The target is a plasmid stabilization protein from unclassified Acidobacteriota, possibly a single domain of it.

Target sequence: MNVSEPASLELTEAVRWYEERRPGWGSRLFDSVTDALTLIEAYSEIGSVRQGPFSARQFRVRGFPYVIVYRVRSDDIYVVAVAHTSRRPGYWSHRD

Starting nanobody, numbered sequentially along the chain: QVQLQESGGGLVQAGGSLRVSCAASGRTFSIAGMAWFRQAPGKEREFLAAMNFIGNTEYGDSVRGRFTISRDYAKNSVDLQLDGLRPEDTAVYYCAASLRLDITTSEEDYDYWGQGTQVTVSS

A model of the two together, with the target as the first chain:
């Protein structure tokens, strides 16, 4: 499983945002994201398919307003975004 | 699962500078923090610097003000800039990674280790 640079930065900013507002909440977000990624790695088709020029899947992060946007590639899983649910749907669609 | 590879070691004269890099590969989204340690022959491993996932840093007393840790998310790496080098800085420099979000200076709290890079400072 590979996490894209934009997705990694989104996760870092989200963890920082929560930790700065309430100590320990950044850790809870990080753990919930890690749990989601573990499920995706074990069950790559668990996420909902979104139709478009890039066939991506989305999987909700439990307890937080984030979704994991990922693609199943021939030899791995590629995480495209760690997207806040308030963001415009598909804002990540240009990411490779 | 996670592999760490140090680079950038070498020979440098006292007062000089060197930059060592630690690249992480594999399942790196599980890594919450990264640190640098060093070990000279016959000595215990010494904490140098750490940076957690959100960018908070900590430095060992012997290197505070001389060494600077930084992160490159694009390369998935953490670098240590070594300035004002002295012969006593001669050691193998190790990169380490933790699943913990909090910063720690204890080597036993780091789960993943690189093989090290040699830094030699001549007088």
């Amino acid at each position: 499983m590979n996490v894209s640079e934009p997705a990694s930065l989104e996760l870092t900013e989200a963890v920082r945002w929560y930790e700065e507002r309430r100590p320990g909440w950044g850790s809870r977000l990080f753990d919930s994201v890690t749990d989601a990624l573990t499920l995706i790695e074990a069950y790559s088709e668990i996420g909902s398919v979104r139709q478009g020029p890039f066939s991506a899947r989305q999987f909700r992060v439990r307890g937080f307003p984030y979704v994991i946007v990922y693609r199943v590639r021939s030899d791995d899983i590629y995480v495209v975004a760690v997207a806040h649910t308030s963001r415009r749907p598909g804002y990540w669609s240009h990411r490779d | 699962q996670v592999q760490l590879q140090e680079s950038g070691g070498g020979l440098v004269q006292a007062g000089g500078s060197l930059r060592v890099s630690c690249a992480a590969s594999g399942r790196t989204f599980s890594i919450a923090g990264m640190a640098w340690f060093r070990q000279a022959p016959g000595k215990e491993r010494e904490f140098l610097a750490a940076m957690n996932f959100i960018g908070n840093t900590e430095y060992g007393d012997s290197v505070r003000g001389r060494f600077t840790i930084s992160r490159d998310y694009a390369k998935n790496s953490v670098d240590l800039q070594l300035d004002g080098l002295r012969p006593e800085d001669t050691a193998v420099y190790y990169c380490a990674a933790s699943l913990r979000l909090d910063i720690t200076t204890s080597e036993e709290d780091y789960d993943y280790w690189g093989q090290g890079t040699q830094v030699t400072v001549s007088s």

All structures and changes in binding described here are computational predictions, and none has been measured experimentally.

## Variant 1: I31Q

Substituting I31Q in the nanobody's CDR1 leaves predicted affinity essentially unchanged. A branched hydrocarbon gives way to a polar amide, but neither design can be placed reliably on the target, so their contacts cannot be compared. The starting design remains the parent.

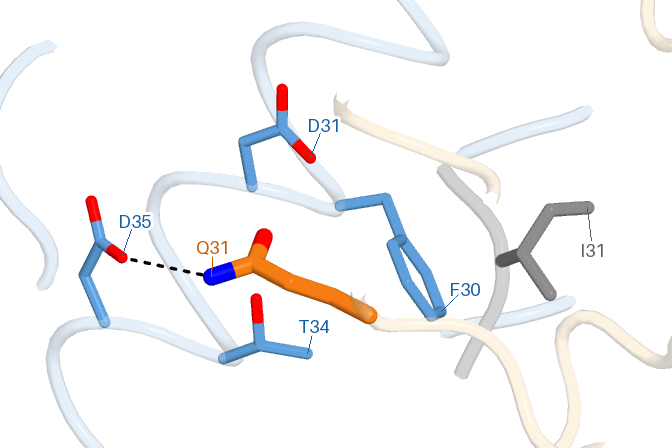
I31Q near target F30, D31, T34 and D35, with the old binder overlaid on the new pose; the old side chain is gray, the new one orange and target residues blue. Only one of the repeated predictions is pictured each time, with dashes for its possible hydrogen bonds; the description keeps to bonds found in a majority of the models.

## Variant 2: F29V and L101T

With F29V in CDR1 and L101T in CDR3, the modelled interaction gets weaker. Both substitutions remove hydrophobic surface, but the binding orientation is still uncertain and their effects cannot be separated. Neither is kept.

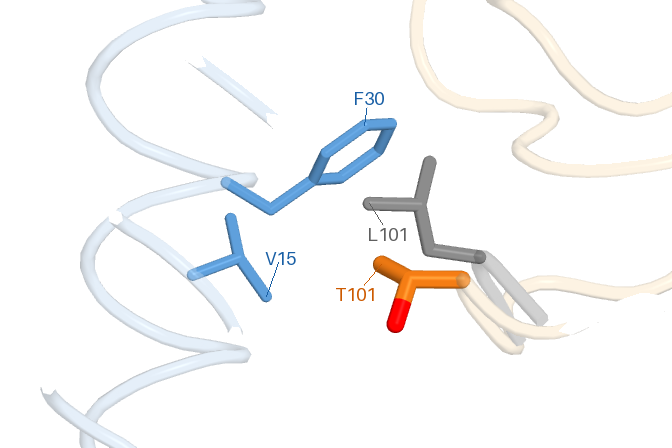
L101T near target V15 and F30, with the old binder overlaid on the new pose.

## Variant 3: L101F

L101F in CDR3 is predicted to strengthen binding greatly. A well-defined complex now emerges, in which the new ring rests against V15, S27 and F30 on the target's helices. A broad, rigid aromatic side chain probably covers this largely nonpolar patch better than leucine can. This variant becomes the parent.

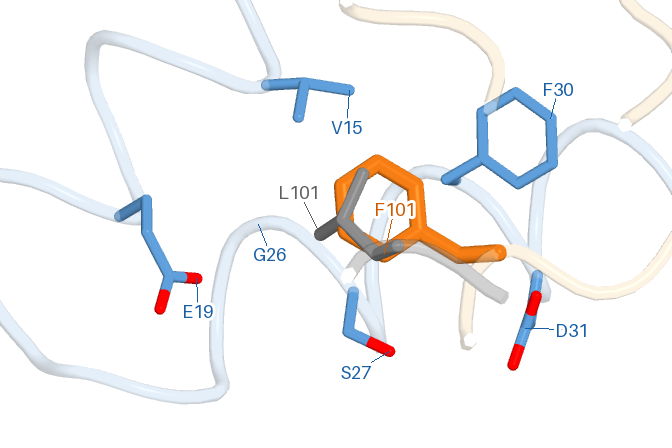
L101F among target V15, E19, G26, S27, F30 and D31.

## Variant 4: F101P

Predicted affinity is far lower with F101P. The ring that met target V15, S27 and F30 is gone, and the complex is again poorly defined. Proline offers little reach and constrains the CDR3 backbone, either of which could contribute. The parent keeps F101.

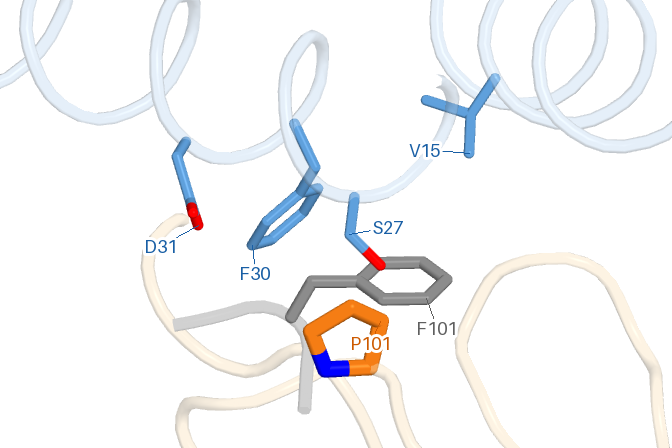
F101P beside target V15, S27, F30 and D31.

## Variant 5: I54L

The CDR2 variant I54L is expected to be a stronger binder. Isoleucine touches target V15, whereas leucine lies against R16, presumably along the aliphatic part of that side chain. CDR1 also gains contacts, with binder R27 meeting target N2 and binder I31 meeting target F30. Moving the side-chain branch outward may let the whole nanobody seat better. L54 is carried forward.

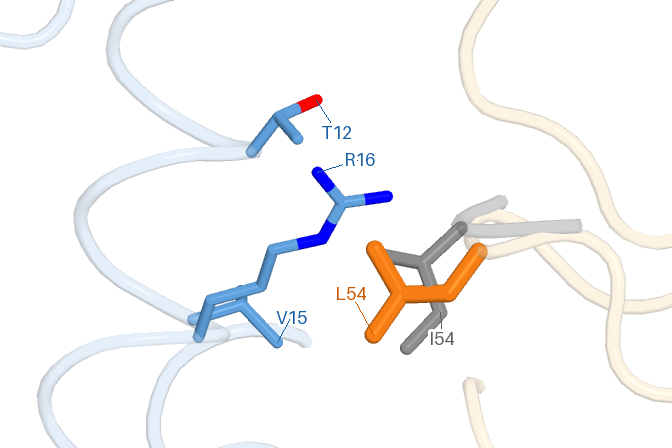
I54L beside target T12, V15 and R16.

## Variant 6: S30F

S30F in CDR1 is predicted to bind much more weakly. The serine only grazes target V3 and S8, while the phenylalanine presses against both and reaches L11 and L37. However, binder I31 loses its hold on target V3 and F30, suggesting that the ring gains its contacts by displacing a useful neighbour. S30 stays.

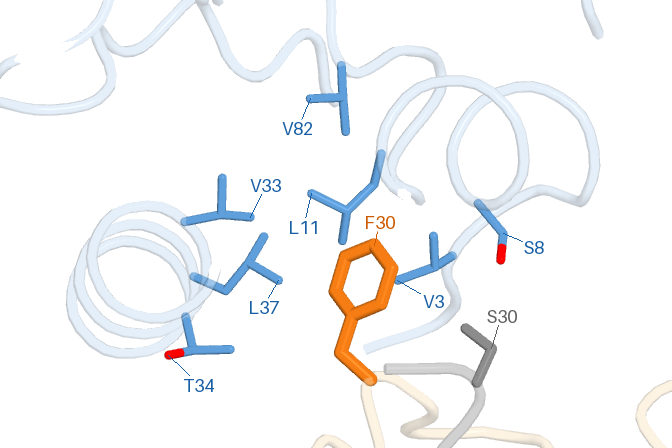
S30F among target V3, S8, L11, T34 and L37, with the old binder overlaid on the new pose.

## Variant 7: D102E

D102E in CDR3 makes no appreciable difference to predicted affinity. Aspartate forms a hydrogen bond with target S27, whereas the longer glutamate keeps the charge but finds no lasting partner. That bond therefore appears dispensable, at least when the residue stays acidic. The parent is unchanged.

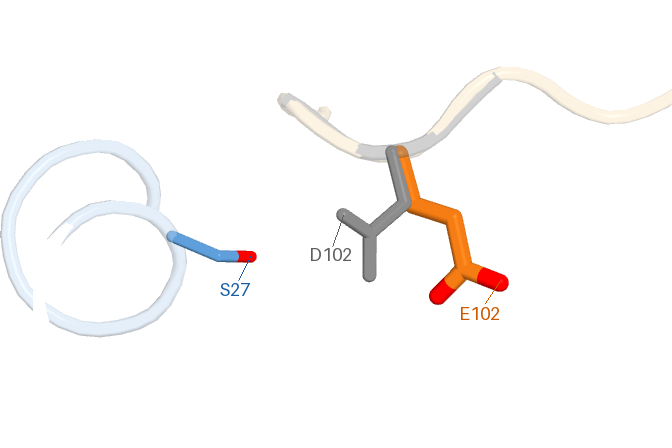
D102E beside target S27.

## Variant 8: L99M

The modelled interaction gets weaker with L99M in CDR3. Leucine sits against target T34 and shares a backbone hydrogen bond with it, and methionine does neither. Binder R100 also lets go of T34, and binder I31 of V3. Meanwhile, binder R27 leaves target N2 for a hydrogen bond with T38 and a salt bridge with E41, evidently without compensating. Leucine's branched shape may help position the loop, and it is retained.

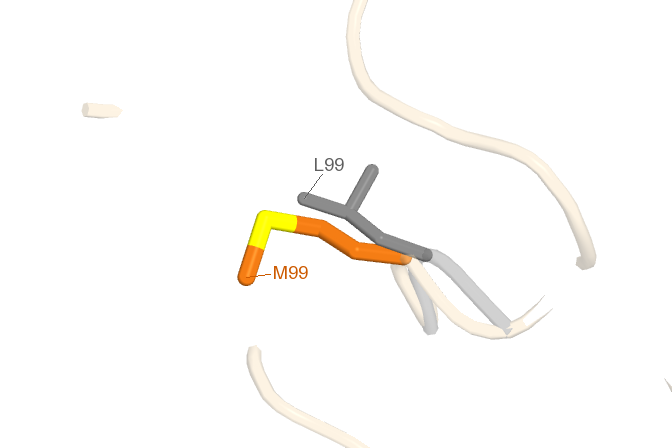
L99M, with the old binder overlaid on the new pose and no target residue close enough to draw.

## Variant 9: D102G

D102G is predicted to weaken binding. The hydrogen bond to target S27 disappears, but glutamate loses it too without penalty, so this is an incomplete explanation. Loss of the charge, or added flexibility beside binder F101, may matter more. Glycine is not adopted.

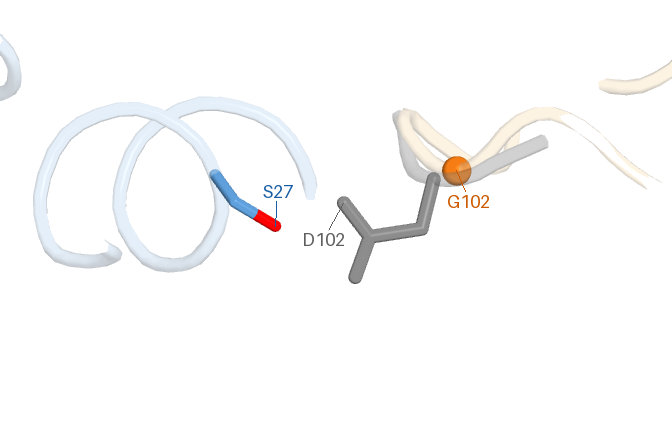
D102G beside target S27.

## Variant 10: L99R

Predicted affinity is lower for L99R. The arginine makes no persistent contact in place of leucine's packing and backbone hydrogen bond at target T34, and the nanobody docks differently. As with methionine, a longer and more flexible side chain seems a poor replacement for leucine. L99 remains.

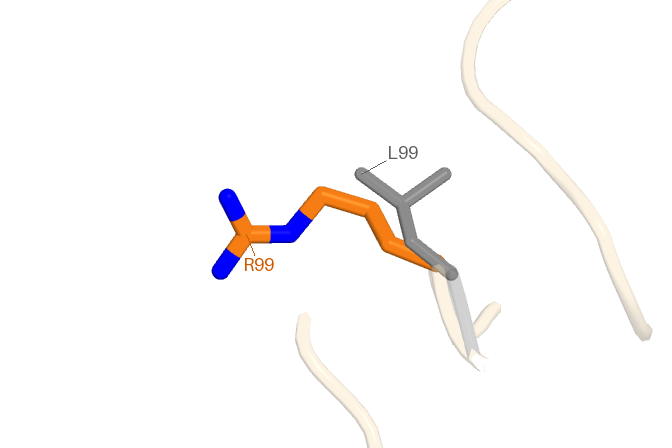
L99R, with the old binder overlaid on the new pose and no target residue close enough to draw.

## Variant 11: S30A

S30A is expected to be a weaker binder. Removing the hydroxyl ends the light contact with target V3 and S8, and binder R27 and D102 detach from target N2 and S27, respectively. Since both alanine and phenylalanine fall short, this position may need a side chain that is polar as well as small. The serine is kept.

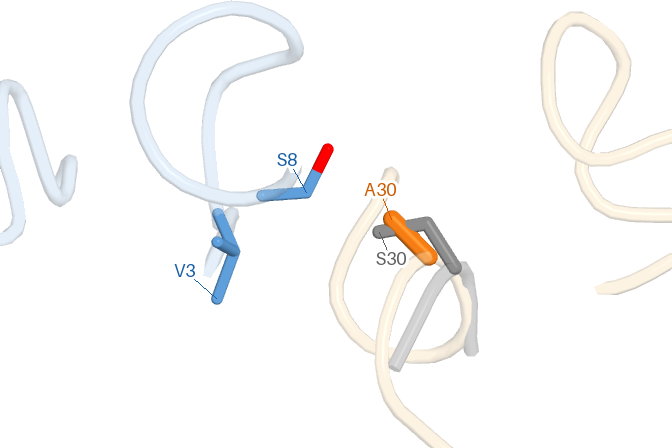
S30A beside target V3 and S8.

## Variant 12: F53L

With F53L in CDR2, the modelled interaction is about as strong as before. Phenylalanine lies against target L11, T12 and F30. Leucine keeps only F30 from that group and adds a backbone hydrogen bond with R16, in a different docking arrangement. The two arrangements appear to be comparable alternatives, and the parent retains F53.

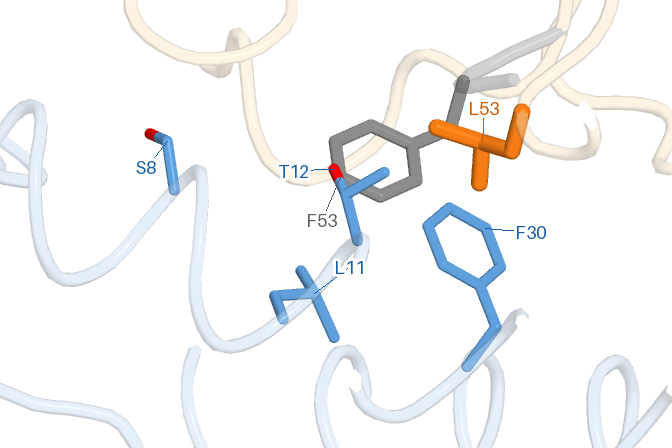
F53L among target S8, L11, T12 and F30.

## Variant 13: D102Y

D102Y is predicted to weaken binding sharply. Tyrosine preserves a hydrogen bond to target S27 and also leans against it, but binder F101 loses target V15 and binder I31 loses target F30. The bulky ring probably disturbs hydrophobic contacts that are worth more than its own. D102 stays in place.

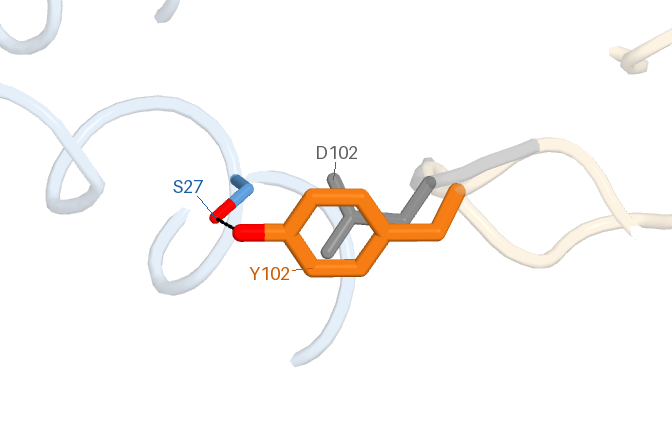
D102Y beside target S27.

## Variant 14: L99H and R100F

Together, L99H and R100F in CDR3 lower predicted affinity. In the parent, both residues engage target T34, and R100 also lies along target D31 and forms a salt bridge with D35. Neither replacement maintains a contact, and the nanobody takes up another orientation. The loss cannot be assigned to either substitution from this pair, and both are discarded.

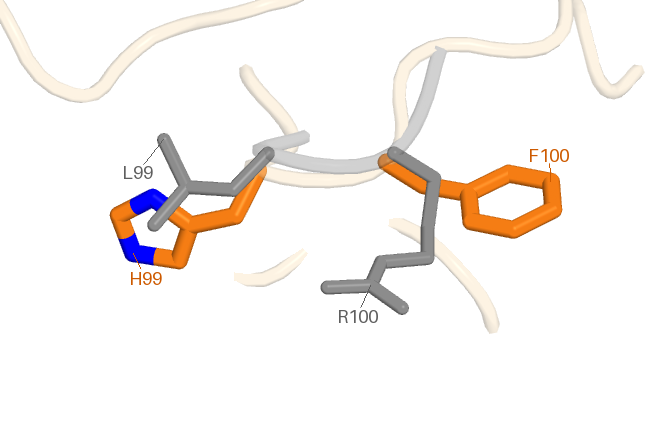
L99H and R100F, with the old binder overlaid on the new pose and no target residue close enough to draw.

## Variant 15: T28D

The CDR1 variant T28D is predicted to bind far more weakly. Threonine only brushes M1, N2 and V3 in the target's N-terminal loop, yet with aspartate no reliable complex forms. Such light contacts do not explain so large an effect, although a negative charge near target E41 could be unfavourable. T28 is retained.

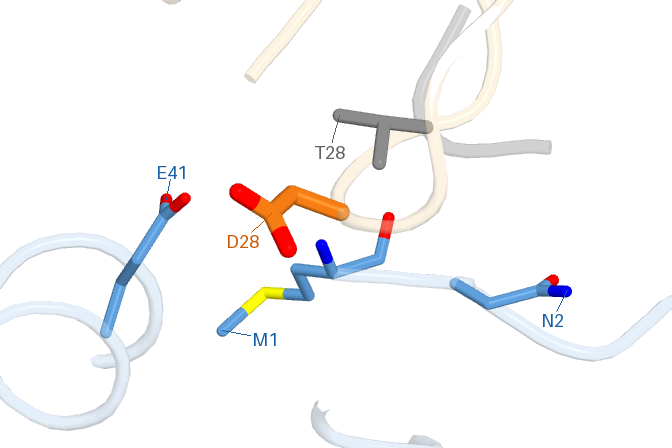
T28D near target M1, N2 and E41, with the variant overlaid on the earlier design's pose.

## Variant 16: R100F

On its own, R100F makes the modelled interaction much weaker. Arginine suits the acidic helical surface around target D31 and D35 and donates a hydrogen bond to T34. Phenylalanine supplies neither charge nor donor, which plausibly explains why the docking becomes uncertain. The penalty is milder alongside L99H, so the effects do not simply add. The parent keeps R100.

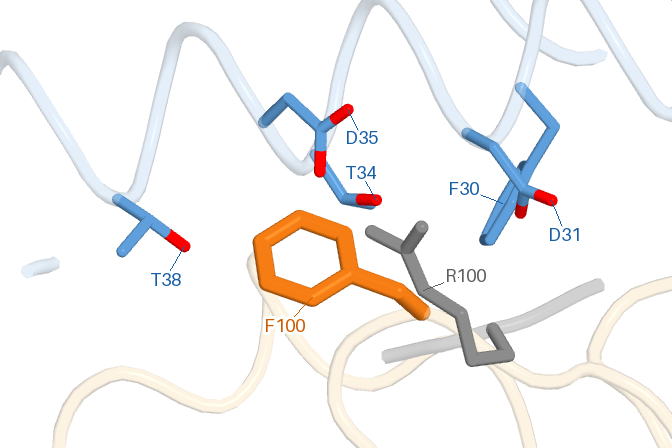
R100F near target F30, D31, T34, D35 and T38, with the variant overlaid on the earlier design's pose.

## Variant 17: R27K and N56D

Combining R27K in CDR1 with N56D in CDR2 is predicted to strengthen binding. Lysine preserves the positive charge and rests against target N2 as arginine does, while binder position 56 has no stable target contact in either form. The contacts thus leave the gain unexplained, and neither substitution can be credited alone. Both enter the parent.

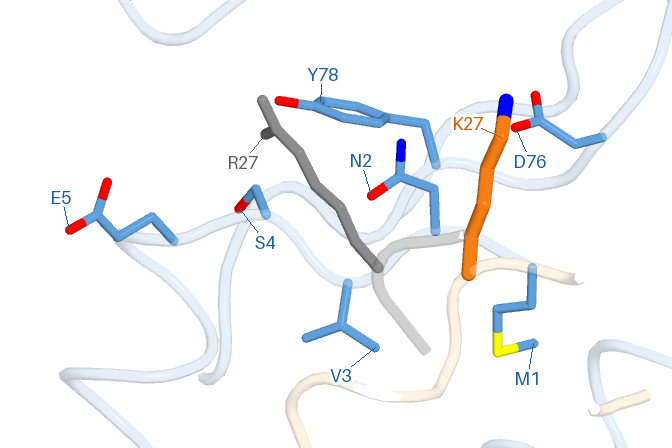
R27K near target M1, N2, V3, S4 and E5.

## Variant 18: S30F

In the updated parent, S30F again gives a far lower predicted affinity. The nanobody shifts, and the ring only skims target F30 in place of serine's light contacts with V3 and S8. Binder F29 gains target M1 and L37, and binder A32 gains target F30. However, binder I31 loses target F30, K27 loses target N2, and framework Q1 loses its backbone hydrogen bond with target E41. Bulk here again seems to unseat CDR1, and the substitution is dropped.

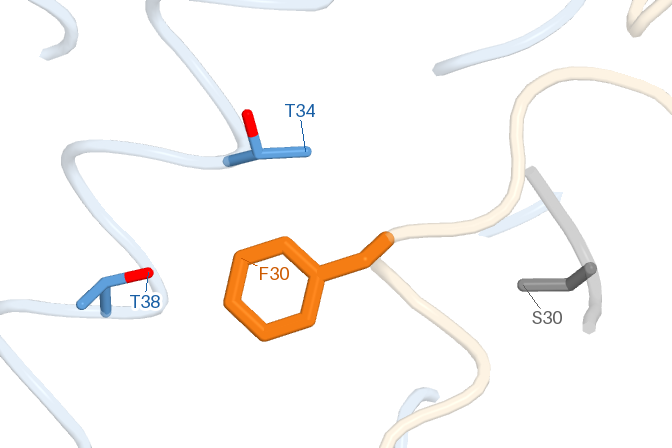
S30F near target T34 and T38, with the old binder overlaid on the new pose.

## Variant 19: I31Y

I31Y in CDR1 is expected to be a much weaker binder. Tyrosine keeps isoleucine's contacts with target V3 and F30 and extends to T34 and L37, while binder Q1 loses its backbone hydrogen bond with target E41. The larger ring may strain the fit, though the contacts only partly account for the drop. I31 is kept.

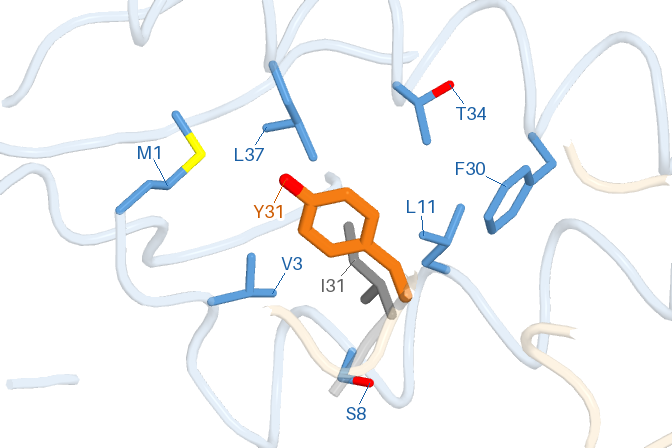
I31Y among target V3, L11, F30, T34 and L37.

## The resulting design

The best design is variant 17, which carries R27K, I54L, N56D and L101F. It forms a confidently modelled complex and is predicted to bind far more tightly than the starting nanobody.

Final sequence: QVQLQESGGGLVQAGGSLRVSCAASGKTFSIAGMAWFRQAPGKEREFLAAMNFLGDTEYGDSVRGRFTISRDYAKNSVDLQLDGLRPEDTAVYYCAASLRFDITTSEEDYDYWGQGTQVTVSS

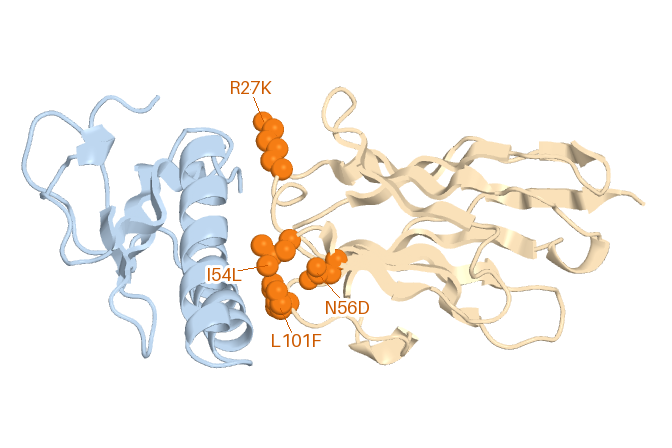
The final complex, with the target pale blue, the binder pale orange and side chains that differ from the start as orange spheres.

The predictions favor a binder that covers the nonpolar surface around target F30 and complements the acidic surface beside it. CDR3 needs an aromatic ring at 101 against target V15, S27 and F30, arginine at 100 for salt bridges with D31 and D35, and leucine at 99 against T34. An acidic residue is preferred at 102, even without a bond to target S27.

In CDR2, a hydrophobic residue at 53 contacts target F30, and leucine at 54 meets T12 and R16. In CDR1, I31 joins target V3 and F30, while K27 and T28 hold the target's N-terminus, the latter through a backbone hydrogen bond with M1. Binder position 30 is best left as serine.

The substitutions to avoid are aromatic rings at binder positions 30, 31, 100 and 102, aspartate at 28, proline at 101 and long, flexible side chains at 99. On this target, extra contacts at one position often come with losses elsewhere and a weaker predicted interaction.